Mutating a nanobody against an ImmA/IrrE family metallo-endopeptidase

The target is an ImmA/IrrE family metallo-endopeptidase from Vibrionaceae, or possibly one domain of it.

Target sequence: MNSKQLSDFQIVASYMSGSVPINLNGLCKDLGIELCVKPLNSEISGELERKPDGSFRINVNELHHVNRRNFTVGHEIGHFILHRDLIGDGVDDTKMYRSENVGKYFNQNIKPIHEREANSFAASMLMPRDTLKNYHTITQDLSELASKFQVSKAAMQYRLEDLGLPFNL

Starting nanobody, numbered sequentially rather than by an antibody scheme: QLQLVESGGGLVQAGGSMRLSCAASGTISGYIMGWHRQAPGKQRELVAKIGTDLTLYDDSVKGRFTISRDNTKNTVYLQMNSLKVEDTAVYYCAATLPKRPDEVYWGQGTQVTVSS

Folding the sequences together gives this model.
């Protein structure tokens, strides 16, 4: 683990200790990640890629609802923090993206465990435990909580179930 | 000023387990807590960090070590399983605030010796 990875973990933690929704544009800027919202194939939610100069870019599919885009950004930040060493600088492995059962575009170093780790990272980052528990004392309505954190109801439900917190539909 | 005191180190055979504790003099809520280690003649290196619910591990310990925290006791733990001789080091507890990364509080360290 190098000093850059340690610094990036600290940057993420500082955003998580602040207000929600998480300021993803500011976070990407502080991590040195270019964040681009653009049309992608409908099967692709987003991707993390190494640029020729060695810096990173997240592309997120503008055709998706903003709350889905937010989780996708969190997912790619998870890969940046946890799996950056798996992204090479060759043609076939300069990208990391969520696959829809298509064989092309796979970074063959990325395994299902890495996708699970990135999803868990995104959920924790976007819906910090202590902040969510505090809002949960005010409302247990799933739609209200999802709206406050700017995530989908599905993502919020996943997080609440993971934390053992009841909710109303 | 937060003070940190490590405990639980000692001698253990390879393949064994050990649990380190770090007691803080005040609340650790809001702090990023971590364990670092320094082997003889080597640089101090990160072992693990824990924020409120995110964890980060060095690749050399991933799957074998688990960092955890109990904010009600102001204590952070490092469970070390499947210990190897190369894990031999002085282990240091560290604390920092997310928005003040340059201000790191360190413990005095506890020796862990893994014999073959």
């Amino acid at each position: 683990m190098n000093s850059k990875q340690l610094s990036d973990f600290q940057i993420v933690a500082s955003y998580m200790s602040g207000s929600v929704p998480i300021n993803l544009n500011g976070l990407c800027k502080d991590l040195g990640i270019e964040l681009c919202v653009k049309p992608l194939n409908s099967e692709i939610s987003g991707e993390l890629e190494r640029k020729p100069d060695g810096s990173f870019r997240i592309n997120v599919n503008e055709l998706h609802h903003v709350n889905r885009r937010n989780f996708t950004v969190g997912h790619e930040i998870g890969h940046f923090i946890l799996h950056r060493d798996l992204i090479g600088d060759g043609v076939d492995d300069t990208k990391m993206y969520r696959s829809e059962n298509v064989g092309k575009y796979f970074n063959q170093n990325i395994k299902p465990i890495h996708e699970r780790e990135a999803n868990s990272f995104a959920a924790s980052m976007l819906m910090p435990r202590d902040t969510l528990k505090n809002y949960h004392t005010i409302t247990q309505d799933l739609s209200e909580l999802a709206s406050k954190f700017q995530v989908s109801k599905a993502a919020m439900q996943y997080r609440l179930e993971d934390l053992g917190l009841p909710f109303n539909l | 000023q937060l003070q940190l005191v490590e405990s639980g180190g000692g001698l253990v055979q390879a393949g064994g387990s050990m649990r380190l504790s770090c007691a803080a003099s005040g609340t650790i809520s809001g702090y990023i807590m971590g364990w670092h280690r320094q082997a003889p003649g080597k640089q101090r290196e990160l072992v693990a960090k824990i924020g409120t619910d995110l964890t980060l591990y060095d690749d050399s310990v991933k799957g074998r070590f688990t960092i955890s925290r109990d904010n009600t006791k102001n204590t952070v733990y490092l469970q070390m399983n499947s210990l190897k001789v190369e894990d031999t080091a002085v282990y240091y507890c560290a604390a920092t605030l997310p928005k003040r990364p340059d201000e790191v509080y360190w413990g005095q360290g506890t020796q862990v010796t893994v014999s073959s």

Every structure here is predicted, and every effect on binding is inferred from a calculation on the modelled interface rather than measured.

What happens if Pro98His puts a polar ring in place of a proline in the binder's CDR3? Prediction: the candidate is disfavored by the calculation. Neither version can be placed reliably on the target, so there are no contacts to explain the difference. The starting nanobody remains the template, the best design so far and the one on which the next mutation is made.

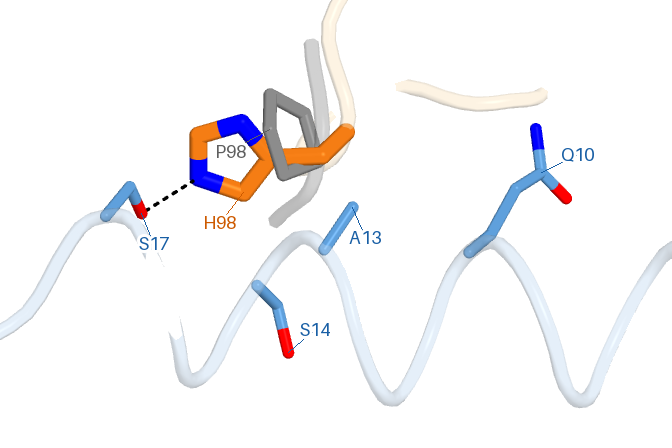
Pro98His near target Gln10, Ala13, Ser14 and Ser17, with the old side chain gray, the new one orange and target residues blue. Here and below, any dashes link polar atoms that lie close in one sampled model; the discussion ignores those that don't recur across predictions.

How does a large aromatic side chain in CDR1, Ile32Trp, fare? Prediction: this candidate is less likely to bind than the template, by the model. Tryptophan offers more surface to bury than isoleucine, but the binder's position is uncertain with either residue.

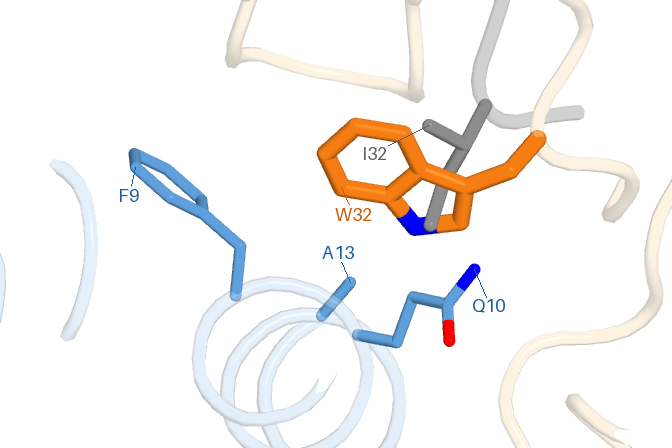
Ile32Trp with target Phe9, Gln10 and Ala13.

And what of Thr96Pro, which constrains the CDR3 backbone? Prediction: the modelled interaction gets weaker. Proline removes both a hydroxyl and a backbone hydrogen-bond donor, though without a dependable complex we cannot tell whether either matters.

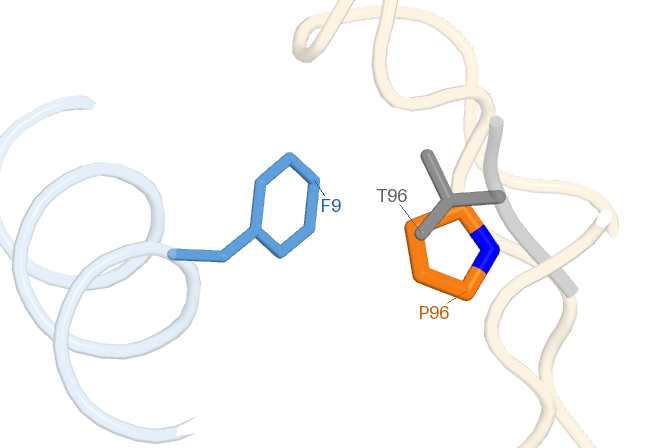
Thr96Pro near target Phe9, with the old binder laid onto the new pose.

What follows when Lys49Leu trades a positive charge in CDR2 for a branched hydrocarbon? Prediction: the modelled interaction gets much stronger. Where the lysine version had no settled placement, the binder now rests Leu49 against Leu6 and Phe9 on a target helix. These hydrophobic side chains offer nothing to compensate a buried charge, which is probably why leucine suits them better. This candidate becomes the template.

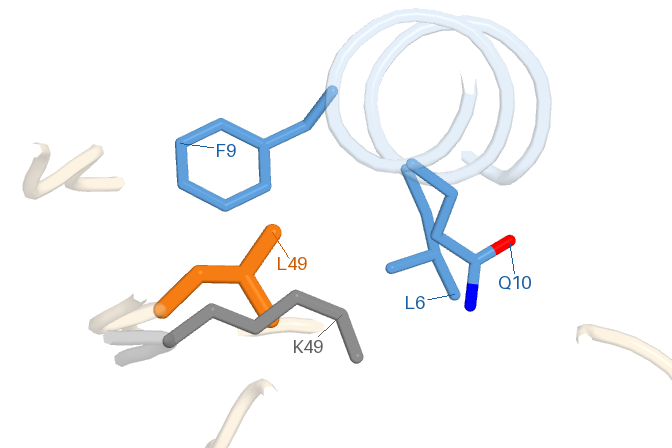
Lys49Leu with target Leu6, Phe9 and Gln10.

Suppose another charged CDR2 residue becomes leucine: what does Asp53Leu do? Prediction: computed affinity falls sharply. In the template, binder Asp53 forms salt bridges with target Arg129 and Arg159, hydrogen-bonds to the Arg129 backbone, and lies against Met16 and Arg129. Leu53 keeps no consistent contact, and the binder sits differently. This part of the target seems to call for a carboxylate, whose charge pairing and hydrogen bonding leucine cannot supply.

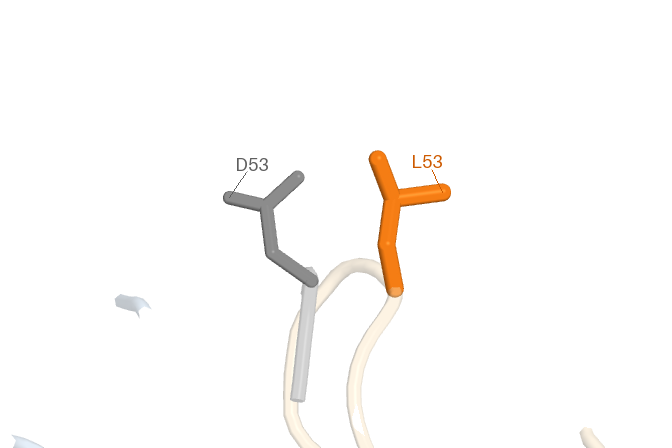
Asp53Leu, with the old binder laid onto the new pose and no target residue near enough to draw.

Back in CDR3, what is the effect of Pro98Thr? Prediction: the calculation disfavors it. Binder Pro98 sits against target Ala13 and Ser14, whereas threonine reaches only Ser14. Framework Leu46 of the binder also loses its contact with target Leu6. The proline ring may both fit this shallow stretch of helix and hold the loop in a useful shape.

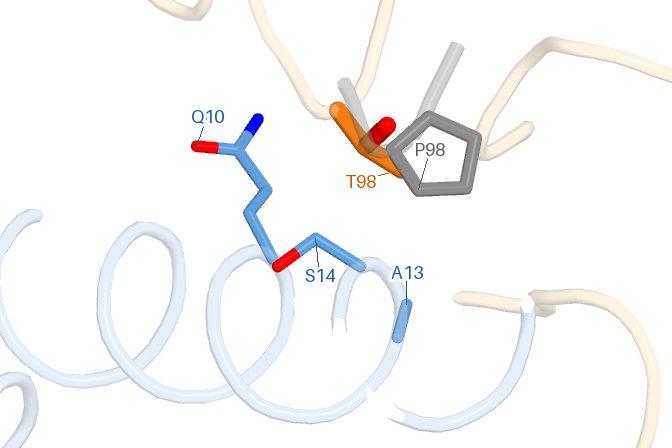
Pro98Thr with target Gln10, Ala13 and Ser14.

How does Thr96Pro behave now that the template carries Leu49? Prediction: the modelled interaction gets much weaker. Either residue only grazes target Gln10, but with the mutation, binder Pro98 comes away from target Ala13 and Ser14. A likely reading is that the new proline bends CDR3, so a residue with little contact of its own disturbs that of a neighbor.

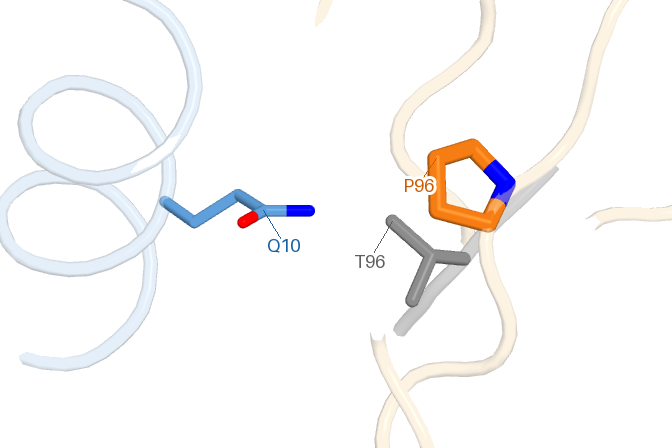
Thr96Pro beside target Gln10.

What about valine at the same position, Thr96Val? Prediction: computed affinity is essentially unchanged, and the template keeps threonine. Valine brushes target Gln10 just as threonine does. The two share a branched shape, so this result and the proline one suggest that backbone geometry matters more here than the hydroxyl.

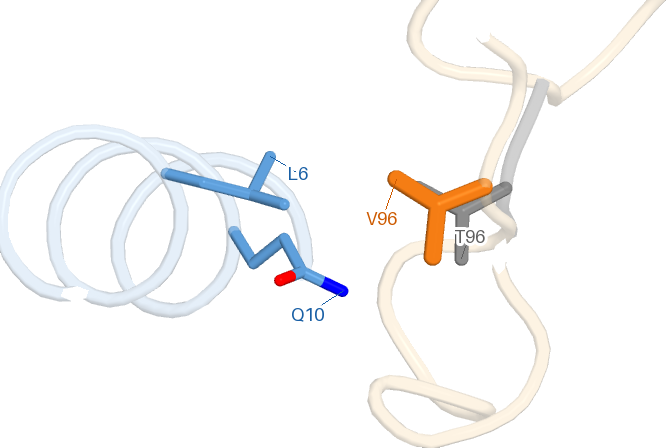
Thr96Val with target Leu6 and Gln10.

What happens when Gly51Tyr adds an aromatic ring to CDR2? Prediction: modelled affinity rises. Glycine makes only glancing contact with target Phe9, while tyrosine lies across Phe9, Ala13 and Met16, on successive turns of the helix. In exchange, binder Thr52 and Asp53 lose their backbone-mediated hydrogen bonds with target Arg129, and Asp53 leaves target Met16. Covering the hydrophobic strip apparently outweighs those losses. The template now carries Lys49Leu/Gly51Tyr.

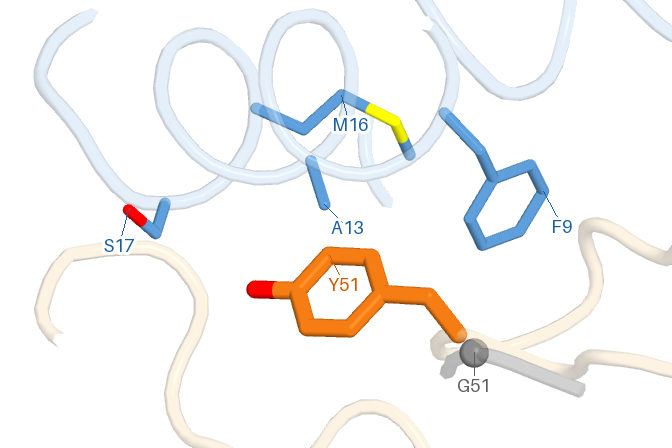
Gly51Tyr with target Phe9, Ala13, Met16 and Ser17.

How does a smaller, polar side chain compare, as in Tyr51Asn? Prediction: by the model, the candidate is less likely to bind. Asparagine still meets target Phe9 but no longer Ala13 or Met16. Binder Asp53 regains target Met16 and its hydrogen bond to the Arg129 backbone, and binder Thr52 leans on that arginine. These gains do not appear to make up for the missing ring.

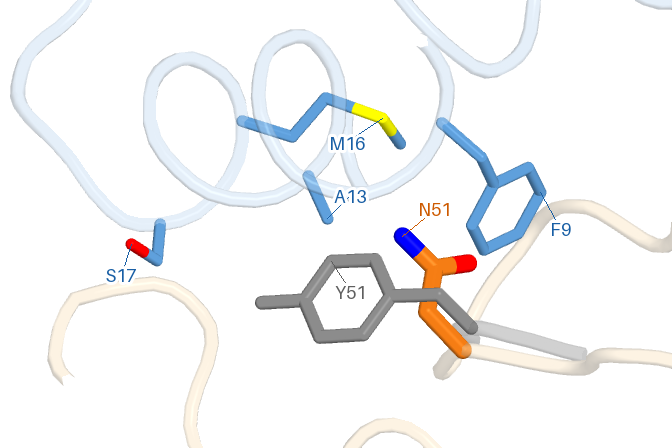
Tyr51Asn with target Phe9, Ala13, Met16 and Ser17.

And if Tyr51Phe removes only the hydroxyl? Prediction: the calculation has no real preference, so Tyr51 stays. Phenylalanine covers the same target residues, Phe9, Ala13 and Met16, which points to the ring as the useful part of tyrosine.

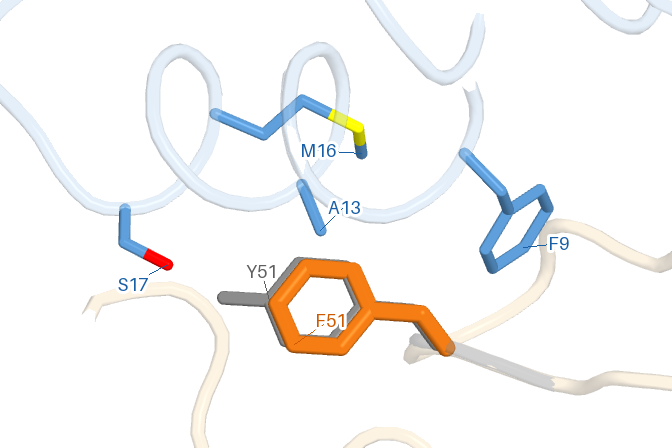
Tyr51Phe with target Phe9, Ala13, Met16 and Ser17.

Over in CDR1, what does Ser29Asn do? Prediction: the modelled interaction is about as strong as before. Serine has no lasting contact with the target, and the longer asparagine just reaches target Asp130. So light a touch at the rim probably adds little, and the mutation is not carried forward.

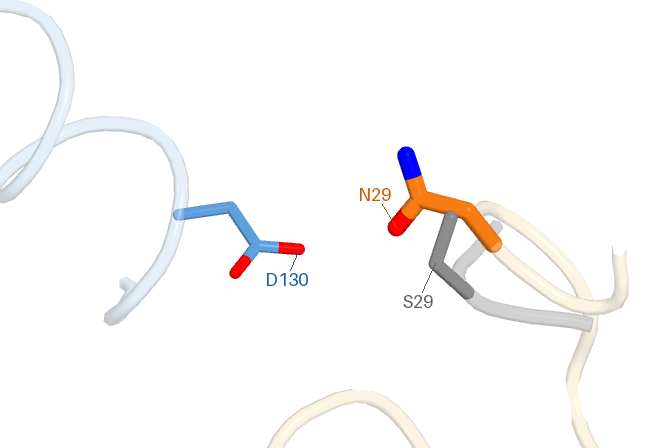
Ser29Asn beside target Asp130.

What comes of replacing the other CDR3 proline, with Pro101Ser? Prediction: the candidate is neither favored nor disfavored, and the template stands. Both residues merely skim target Gln10. Unlike binder Pro98, this proline has little packing to lose, and its rigidity seems dispensable.

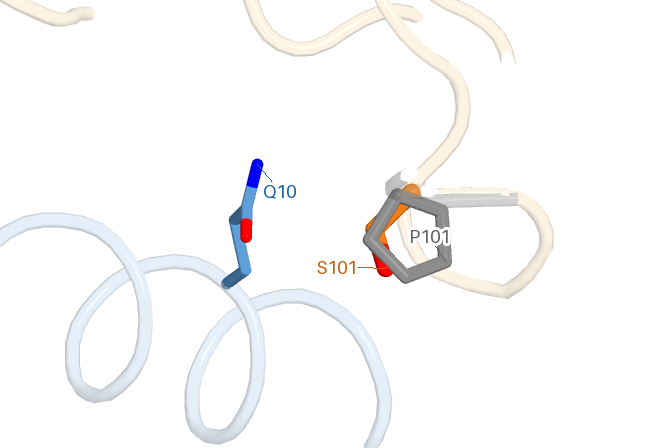
Pro101Ser beside target Gln10.

How does the interface respond to another aromatic ring in CDR2, Leu56Phe? Prediction: computed affinity holds about level. Leucine already contacts target Phe9, and phenylalanine keeps that contact while adding target Gln5. Reaching a polar side chain may bury little extra hydrophobic surface. The template retains Leu56.

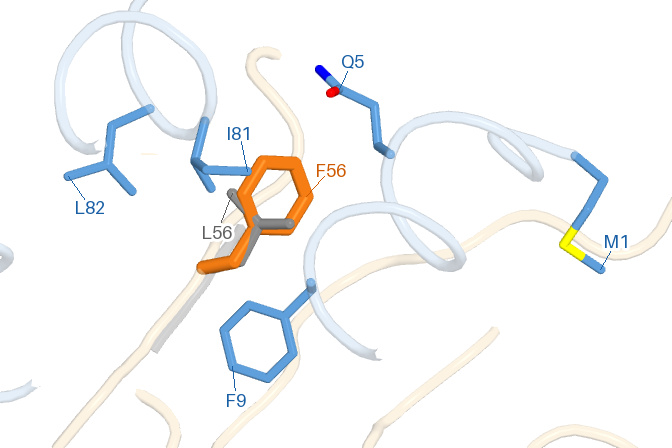
Leu56Phe with target Met1, Gln5, Phe9, Ile81 and Leu82.

What does Ile32Trp do on the present template? Prediction: the calculation strongly disfavors it. Binder Ile32 fits against target Phe9, Gln10 and Ala13. Tryptophan touches all of these and Leu6 too, but binder Tyr51 loses its contact with target Phe9. The bulky indole plausibly crowds the tyrosine, so a longer list of contacts for one residue need not mean a better interface.

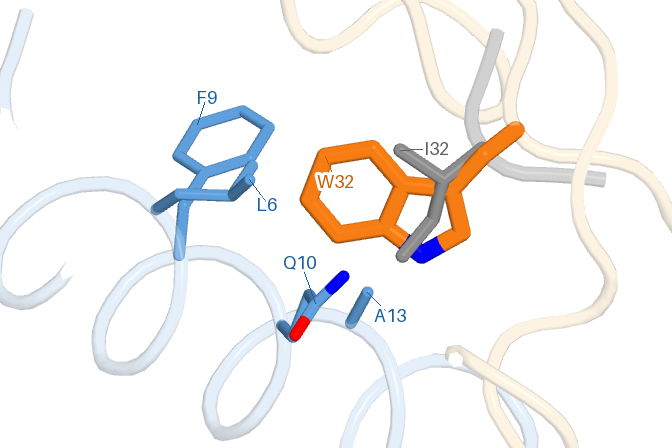
Ile32Trp with target Leu6, Phe9, Gln10 and Ala13.

What if Thr55Val swaps a hydroxyl for a methyl group in CDR2? Prediction: the model finds the candidate about as likely to bind as the template, which keeps Thr55. Both side chains stay at the fringe of target Phe9 and Leu82, presumably too far out for added hydrophobicity to count.

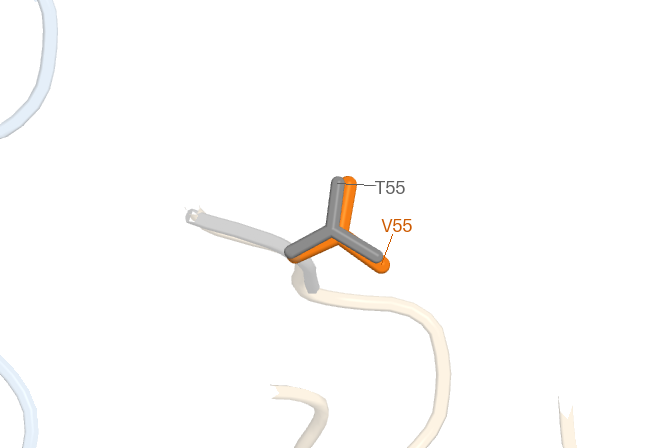
Thr55Val, with no target residue near enough to draw.

How does a small polar residue in CDR1, Ile32Ser, compare with the template? Prediction: modelled affinity hardly moves, and Ile32 is retained. Serine gives up the packing against target Phe9, Gln10 and Ala13 and instead hydrogen-bonds to Gln10. The exchange looks roughly even, suggesting that this position accepts either chemistry provided the side chain is not too large.

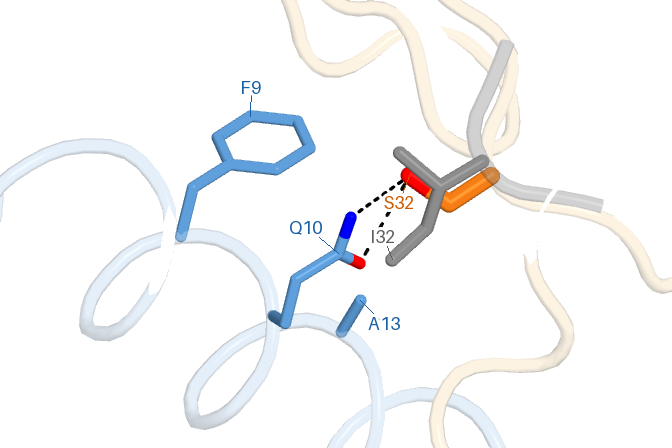
Ile32Ser with target Phe9, Gln10 and Ala13.

What happens when Tyr51Leu replaces the CDR2 ring with an aliphatic side chain? Prediction: the modelled interaction gets far weaker. Leucine touches target Phe9, Ala13 and Met16 just as tyrosine does, so the contacts do not explain the drop. A flat ring may fit the helix in a way that branched leucine cannot. Hydrophobicity alone seems insufficient, since polar asparagine costs less here.

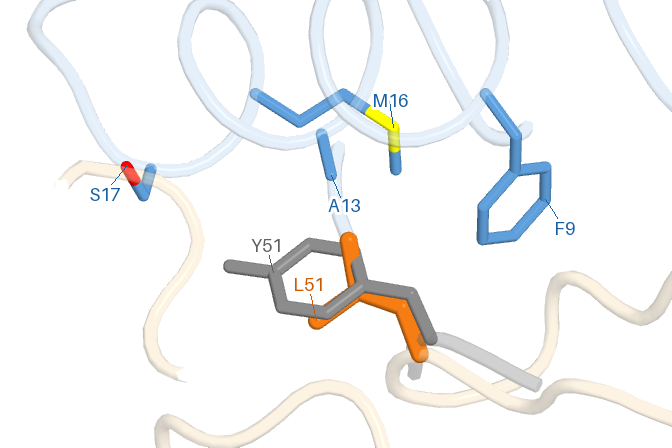
Tyr51Leu with target Phe9, Ala13, Met16 and Ser17.

The best design overall is Lys49Leu/Gly51Tyr, which has a confidently modelled interface and is far more likely to bind than the starting nanobody, by the model.

Final sequence: QLQLVESGGGLVQAGGSMRLSCAASGTISGYIMGWHRQAPGKQRELVALIYTDLTLYDDSVKGRFTISRDNTKNTVYLQMNSLKVEDTAVYYCAATLPKRPDEVYWGQGTQVTVSS

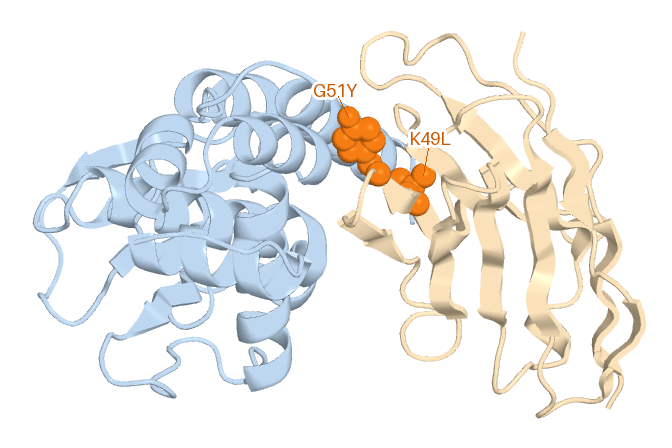
The whole final complex, with the target pale blue, the binder pale orange and the side chains that differ from the start as orange spheres.

So what does this target want from a binder? The predictions favor hydrophobic cover for the helix face formed by its Leu6, Phe9, Ala13 and Met16. On the binder, that means leucine at 49 and an aromatic ring, tyrosine or phenylalanine, at 51. Binder Ile32, Leu46, Leu54 and Leu56 extend the cover, and Pro98 is favored against target Ala13 and Ser14.

Beside that strip, the predictions favor aspartate at binder position 53, which in the final model pairs with target Arg159 and hydrogen-bonds to Ser124, despite the nearby target Asp162. Binder Lys62 also pairs with target Glu117, and binder Asp58 hydrogen-bonds to the backbone of target Met1, though neither is tested by mutation.

On the binder, the calculation argues against lysine at 49, glycine, asparagine or leucine at 51, leucine at 53, tryptophan at 32, proline at 96 and the loss of Pro98. It is largely indifferent to serine at 32, valine at 96 and the mutations tried at 29, 55, 56 and 101. It favors a binder that fits the hydrophobic helix without crowding, keeps an acid facing the target's arginines, and preserves the shape of CDR3.